The binder covers a largely helical surface of restriction endonuclease subunit S from Alistipes putredinis, where exposed aromatic and aliphatic side chains lie beside charged residues, short strands and loops. All structures and binding effects described here are model predictions, and experiments might show something different.

Target sequence: MYRNNLNIKTQRFHLYDIFQIDMGTKLDKINMQTDNPEVDFVGRANENQGVTAKVNRIDGIQPYKAGNFTLALGGAYLGSCFIQRNDFYTSQNVIVLTPKEDISIEAKLYLSSVIFKESQLGYKAFLNELNPHIKTDFSIPLPITETDKPNWQFMGDYIKTITTLQSKNIQVIHSISC

Starting minibinder, 67 residues: MKTELPPDRAEYFLSRIILIAEDADSFEITVKEDYVEITYTDFDGKEKDVIISKENYEEAKELIKEL

Predicted starting complex, target first:
């Protein structure tokens, strides 16, 4: 159980408040060489963190670093948001989100999950694409500290509590320490 | 708009948990052989029973180890 009655407040943030937003490498998978694979190729897939191939490194094109986020901006899996396990290139319509702060993996998972949730609530469908909104008015609700900053510790602790379960009744009776 | 649910993955599981936390004071997660069951009583007093694939839950756990 997760209890919300201990003054846990949320506030909405635009993605540009939290991330540097890059449009990705915009490569076409059909043009990739795969005979000496070194770099993950991230497409708009909804499996394997979006990775659809492993491709050769391309001279002159620096991969994005592992630990950064990819976000699909259209298609059947619009709003899929993944944390990359390895250095990577992207297809068209996959952007890269780089956190401005150094935050835990658990807090990153909270972020990716909230981004996915909000994209499904507001932008799922061909008629409501994310692309025109992602740099301007797309916002996500996050827990905040007493100084109105994102509460990374709370987000990390919440995810950690849930993902360390084995099997049993779980009661979360109070807020996770900030 | 695609009407099918998202594929099984950690992101889907975690997003469902965040939604449930907004709707209830507590929830119980039970990991069964073939699925994960989440049960709770919402703020309107209605009992809810949500089934999520075991793959989504296990992927969330494994993803943390890989990152």
């Amino acid at each position: 159980m997760y209890r919300n009655n201990l003054n846990i407040k949320t506030q909405r943030f635009h993605l540009y408040d939290i991330f540097q937003i890059d449009m990705g490498t915009k490569l076409d998978k059909i043009n990739m060489q795969t005979d000496n694979p070194e770099v993950d190729f991230v497409g708009r897939a909804n499996e394997n963190q979006g990775v659809t191939a492993k491709v050769n490194r391309i001279d002159g094109i620096q991969p994005y670093k592992a630990g950064n986020f990819t976000l699909a901006l259209g298609g059947a899996y619009l709003g899929s948001c993944f944390i990359q396990r390895n250095d990577f290139y992207t297809s068209q319509n996959v952007i890269v989100l780089t956190p401005k702060e150094d935050i835990s993996i658990e807090a990153k998972l909270y972020l990716s999950s909230v981004i996915f949730k909000e994209s499904q609530l507001g932008y799922k469908a061909f008629l409501n694409e994310l692309n025109p909104h992602i740099k301007t008015d797309f916002s996500i609700p996050l827990p905040i500290t007493e100084t109105d900053k994102p509460n990374w510790q709370f987000m990390g602790d919440y995810i950690k509590t849930i993902t360390t379960l084995q099997s049993k009744n779980i009661q979360v009776i109070h807020s996770i320490s900030c | 708009m695609k009407t099918e649910l998202p594929p099984d993955r950690a992101e889907y599981f975690l997003s469902r948990i965040i939604l449930i936390a907004e709707d209830a004071d507590s929830f119980e997660i039970t990991v069964k052989e073939d699925y994960v069951e989440i049960t709770y009583t919402d703020f309107d007093g209605k009992e809810k029973d949500v089934i999520i694939s075991k793959e989504n839950y296990e992927e969330a756990k494994e993803l943390i180890k890989e990152l």

In the starting design, binder helix 1 lies against target L109, Y110, V114, F116, K117, Y158 and I162. Helix 2 and the binder's last residue reach from target L165 across to Q49 and R85. Mutations always refer to the binder.

## Variant 1: E11F, L19F, Y57K

Together, E11F, L19F and Y57K are predicted to impair binding. Originally, E11 and L19 in helix 1 rest against target F116 and K117, while Y57 in helix 2 hydrogen-bonds to the backbone of target L165. The variant cannot be placed reliably, so no single mutation can be blamed.

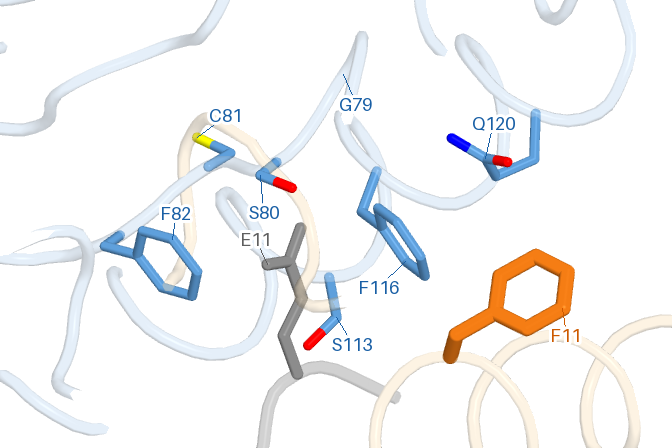
E11F overlaid on the earlier pose, with the old side chain gray, the new one orange and target residues, including F82 and F116, blue. The close-ups each come from a single predicted structure, whose polar contacts are dashed; the description keeps to bonds found in a majority of the models.

## Variant 2: P7M, Y57H, K61E

With P7M, Y57H and K61E, the modelled interaction gets weaker. The mutations alter a loop proline that grazes target N46 and helix 2 residues that meet target L165 and T163. Their new contacts are too uncertain to explain the loss.

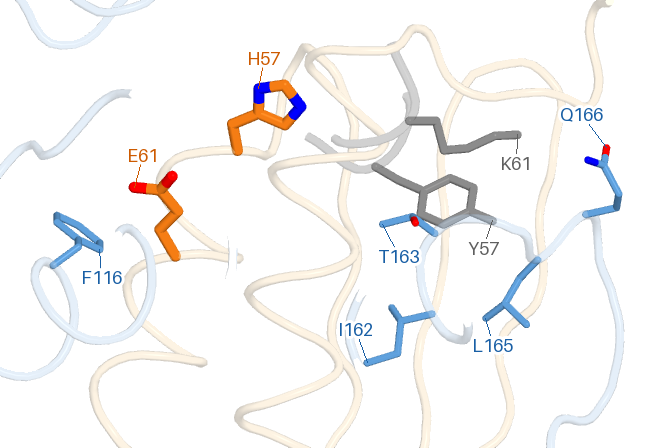
K61E and Y57H overlaid on the earlier pose, near target T163 and L165.

## Variant 3: P7Q, R9E, F27I

The variant carrying P7Q, R9E and F27I is expected to be a weaker binder. Binder P7 and F27 make only marginal contact, whereas R9 lies against target F82 and hydrogen-bonds to the target N46 backbone. Losing that arginine is a plausible cause, although no dependable pose confirms it.

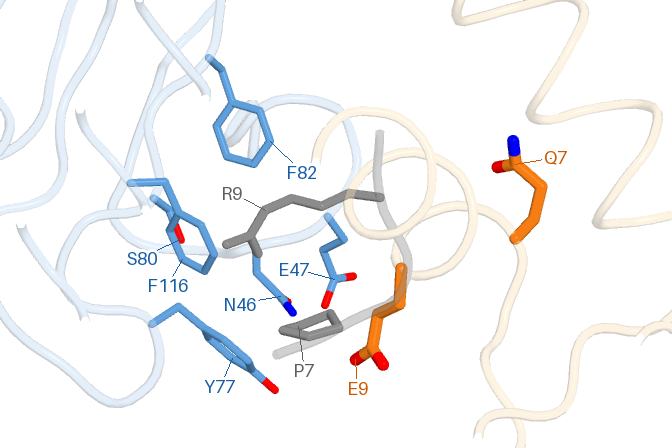
R9E and P7Q near target N46, E47 and F82.

## Variant 4: D25L, S26V, I29W

D25L, S26V and I29W make the design less likely to bind, by the model. Loop residues D25 and S26 sit by target R3 and M1, and I29 in strand 1 touches target L165. Tryptophan may be too bulky there, but the new geometry is unresolved and the loop mutations could also matter.

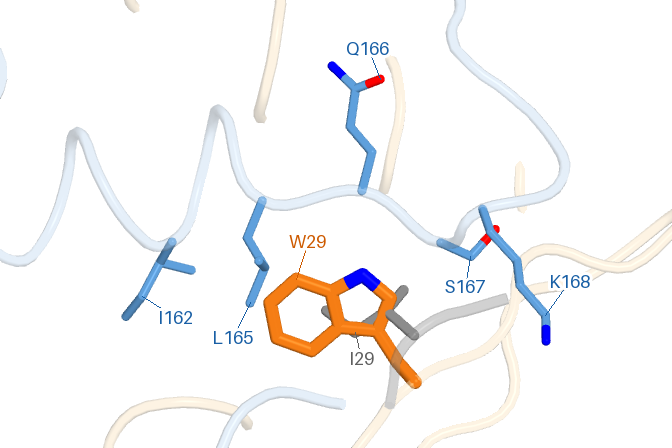
I29W beside target I162, L165 and Q166.

## Variant 5: F27E

F27E alone is predicted to impair binding. This loop phenylalanine only brushes target M1, Y2, Y158 and I162, and the variant has no reliable placement. A charge may be poorly accommodated beside those largely hydrophobic residues in the starting pose.

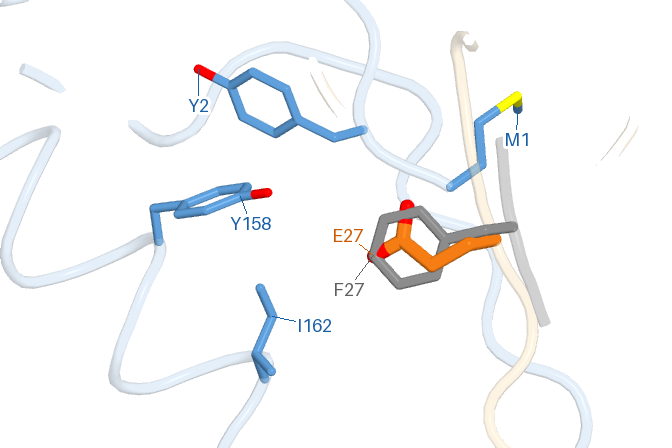
F27E overlaid on the earlier pose, near target Y2, Y158 and I162.

## Variant 6: Y12K, L63F

The modelled interaction weakens with Y12K and L63F. Binder Y12 lies at the edge of target F116, and L63 in helix 2 fits against target Q49 and L109. A rigid ring may fit worse than leucine, though the pose is uncertain and neither mutation is isolated.

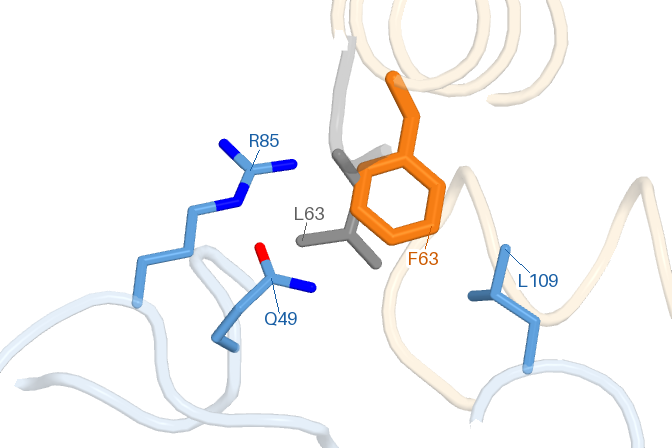
L63F among target Q49, R85 and L109.

## Variant 7: L19E

L19E is predicted to improve binding and is carried forward. Both side chains lie against target K117, but glutamate offers a complementary charge, which may explain the gain. The pose also shifts: binder S15, F27 and L67 gain contact with target F116, Y158 and L109, respectively, while binder R9 loses its hydrogen bond to target N46.

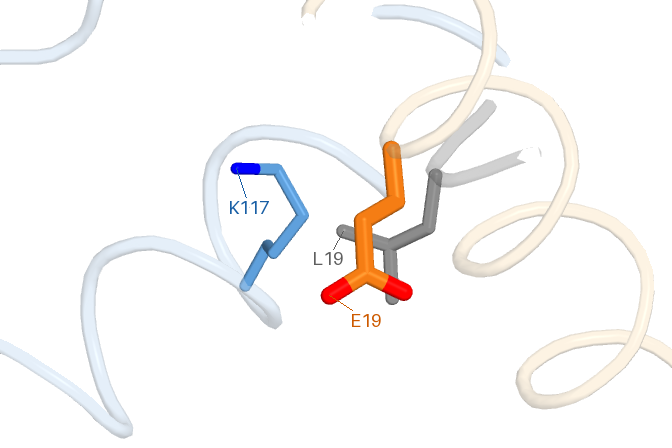
L19E next to target K117.

## Variant 8: F27E, L67Y

Adding F27E and L67Y makes the modelled interaction much stronger, giving the best design so far. Binder E27 keeps the backbone hydrogen bond that F27 now makes with target N4 and adds side-chain bonds to target N4 and Y158. Terminal Y67 retains packing against target I83, R85 and I105, gives up L109, and hydrogen-bonds to target Q49 and the I83 backbone. The shifted pose may suit E27 better than in variant 5, or tyrosine may supply the gain.

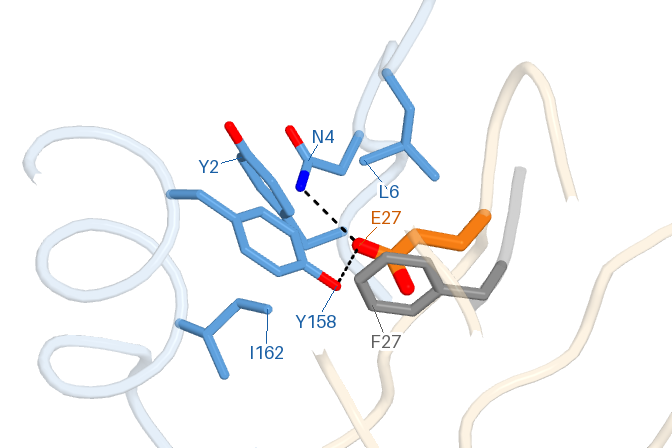
F27E with target N4, L6 and Y158.

## Variant 9: E28Q

With E28Q, the design is expected to be a much weaker binder. E28 in strand 1 touches target M1 and forms a salt bridge with target R3. No trustworthy pose emerges, but glutamine is similar in size, which points to the lost charge.

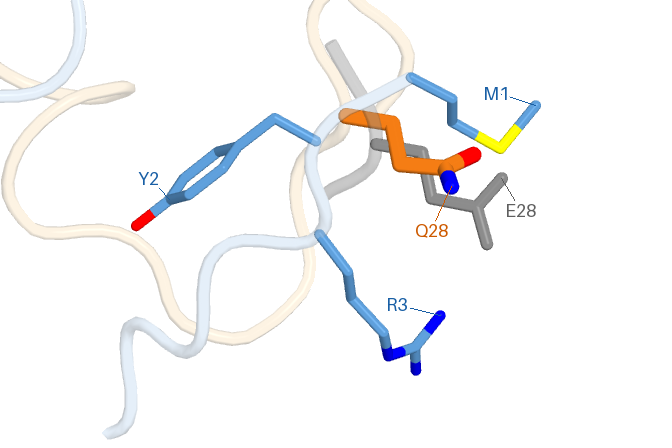
E28Q overlaid on the earlier pose, beside target M1, Y2 and R3.

## Variant 10: I18E, E19L, E22Q

By the model, I18E, E19L and E22Q leave the design far less likely to bind. They put a charge where binder I18 meets target Y110 and V114, and remove both acids near target K117, including its salt-bridge partner, binder E22. Either effect could contribute, and the new contacts are undetermined.

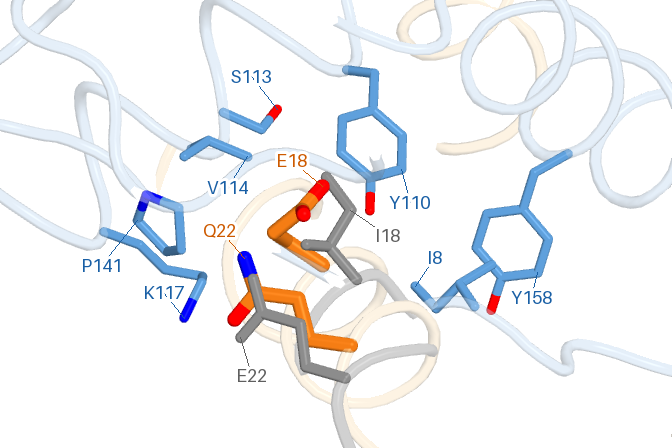
I18E and E22Q overlaid on the earlier pose, near target Y110, V114 and K117.

## Variant 11: V50S

V50S weakens the modelled interaction. Neither side chain at this strand 3 position contacts the target steadily. Nevertheless, binder L14 and I17 lose contact with target L109 and Y158, although binder I64 gains target E106. Valine may support the fold that positions helix 1.

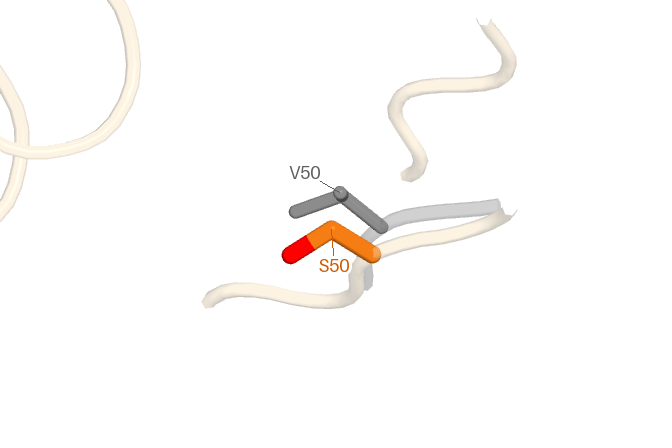
V50S, with no target residue close enough to be drawn.

## Variant 12: E11Q

E11Q is expected to give a stronger binder and joins the best design so far. Glutamine preserves the contact with target F116 and adds a hydrogen bond to the target C81 backbone. Its amide can donate a hydrogen bond, unlike a carboxylate, which probably helps. Binder I64 also gains contact with target E106.

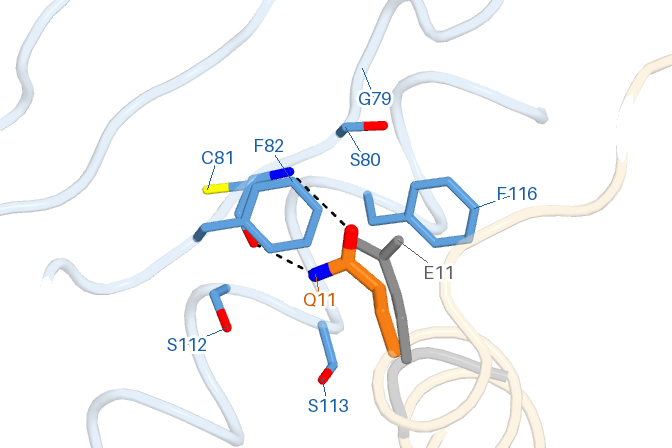
E11Q near target C81, F82 and F116.

## Variant 13: P6A, E22F, I64N

P6A, E22F and I64N are predicted to impair binding severely. Beforehand, the binder P6 backbone bonds to target N46, E22 pairs with target K117, and I64 rests on target E106 and L109. Polar asparagine may suit that leucine poorly, but without a reliable pose the cause stays open.

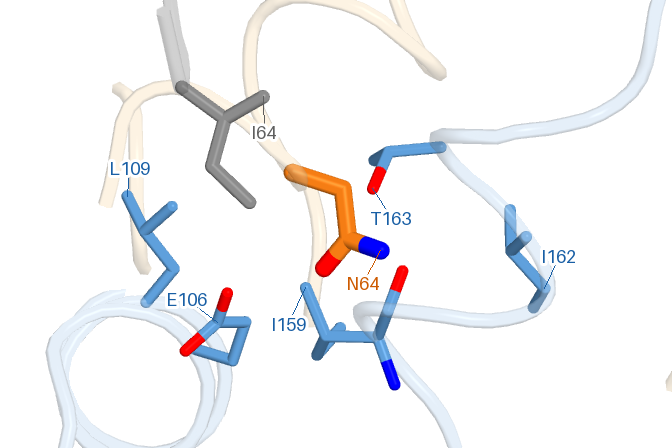
I64N overlaid on the earlier pose, near target E106, L109 and T163.

## Variant 14: A21S

A21S leaves predicted binding about the same and is not kept. Serine at this helix 1 position touches target Y158 more lightly than alanine does. Binder S15 gains contact with target S113, while binder Y57 loses a hydrogen bond to the target I162 backbone, so the effects may cancel.

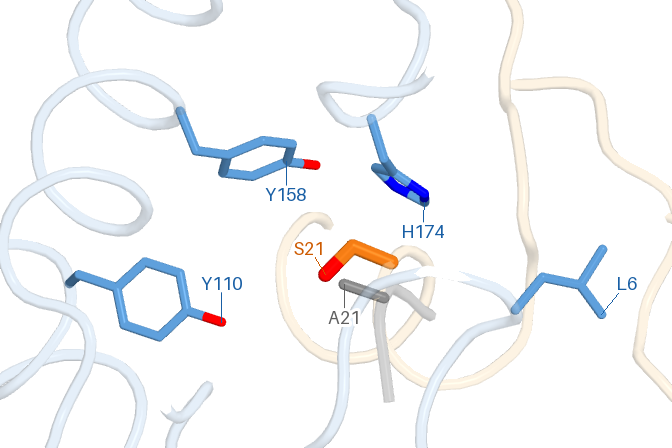
A21S beside target Y110 and Y158.

## Variant 15: I17V, E22M

The modelled interaction is essentially unchanged by I17V and E22M, and neither is retained. Binder V17 keeps a backbone hydrogen bond to target Y158 but loses packing against it and I162. Binder M22 trades the salt bridge for contact with target Y110 and P143. Binder E19 takes over the pairing with target K117, possibly offsetting losses here and elsewhere.

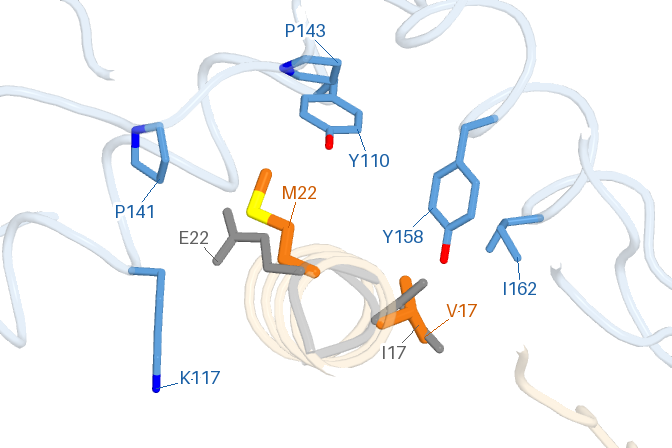
E22M and I17V with target Y110, K117, P143 and Y158.

## Variant 16: A21S, A24S, Y57L

Combining A21S, A24S and Y57L makes the design more likely to bind, by the model, and all are kept. Binder S21 stays against target Y158, loop residue 24 loses a faint contact with target L6, and L57 gives up tyrosine's hydrogen bonds to the target I162 and L165 backbone. Binder S15 gains target S113, as it also does in variants 14 and 15, so the contacts do not explain the improvement.

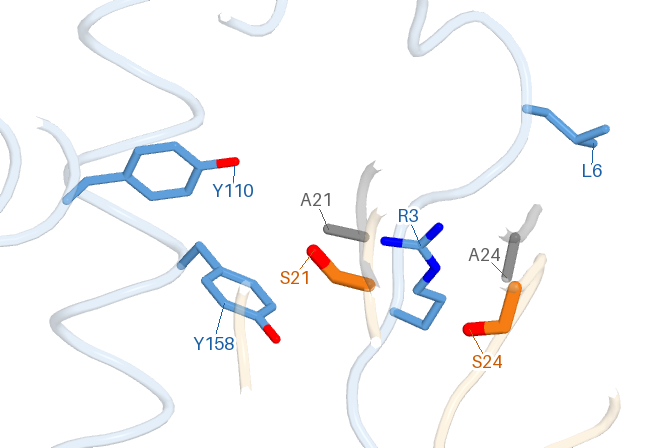
A21S and A24S near target L6, Y110 and Y158.

## Variant 17: L63Y

L63Y makes the modelled interaction much weaker. Tyrosine keeps the contact with target Q49 and adds L109, but binder L5 loses target Y77, and both the I17 hydrogen bond and S21 packing with target Y158 disappear. The larger ring may displace the binder, consistent with variant 6.

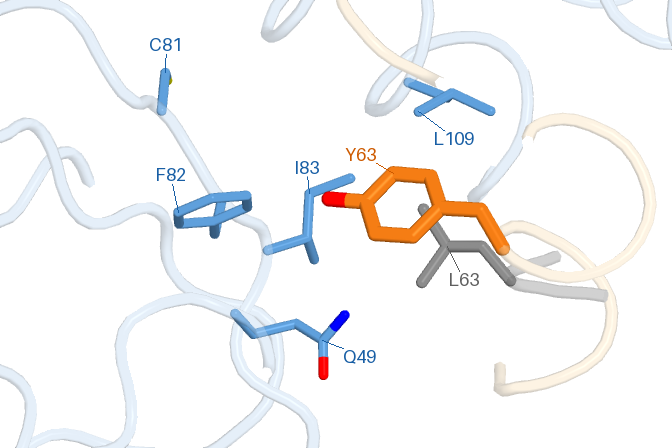
L63Y among target Q49, I83 and L109.

## What the predictions favor

The best design overall is variant 16, which carries E11Q, L19E, A21S, A24S, F27E, Y57L and L67Y. It has a confidently modelled interface and is expected to be a much stronger binder than the start.

Final sequence: MKTELPPDRAQYFLSRIIEISEDSDSEEITVKEDYVEITYTDFDGKEKDVIISKENLEEAKELIKEY

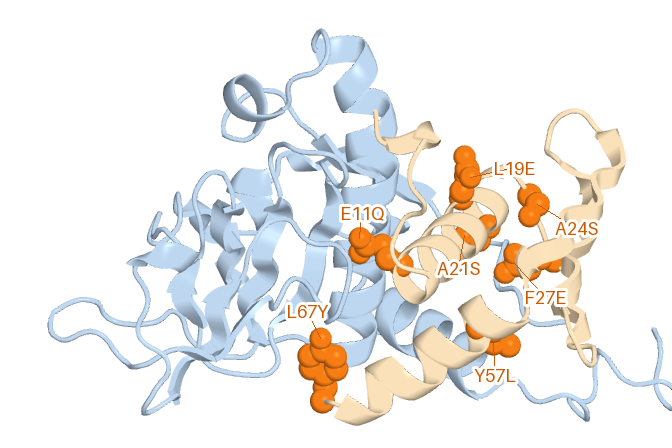
The final complex, with the target pale blue, the binder pale orange and side chains that differ from the start as orange spheres.

The predictions favor a hydrophobic center, with binder F13 and I17 against target I162, I18 against target Y110 and V114, I29 against target L165, and I64 against target L109. Most of these positions are not tested singly. Around them, acids meet the target's basic residues: binder E19 and E22 at K117, E28 near R3, and E66 at R85. Glutamine at binder position 11 and tyrosine at 67 combine packing with hydrogen bonds to the target backbone. Glutamate at 27 bonds to target Y158, but appears in an improved design only alongside L19E and L67Y.

The predictions disfavor neutralizing binder E28, placing an aromatic ring at 63 and replacing V50 with serine. Less directly, the combined mutations argue against polar side chains at 18 or 64 and against leaving target K117 without an acidic partner.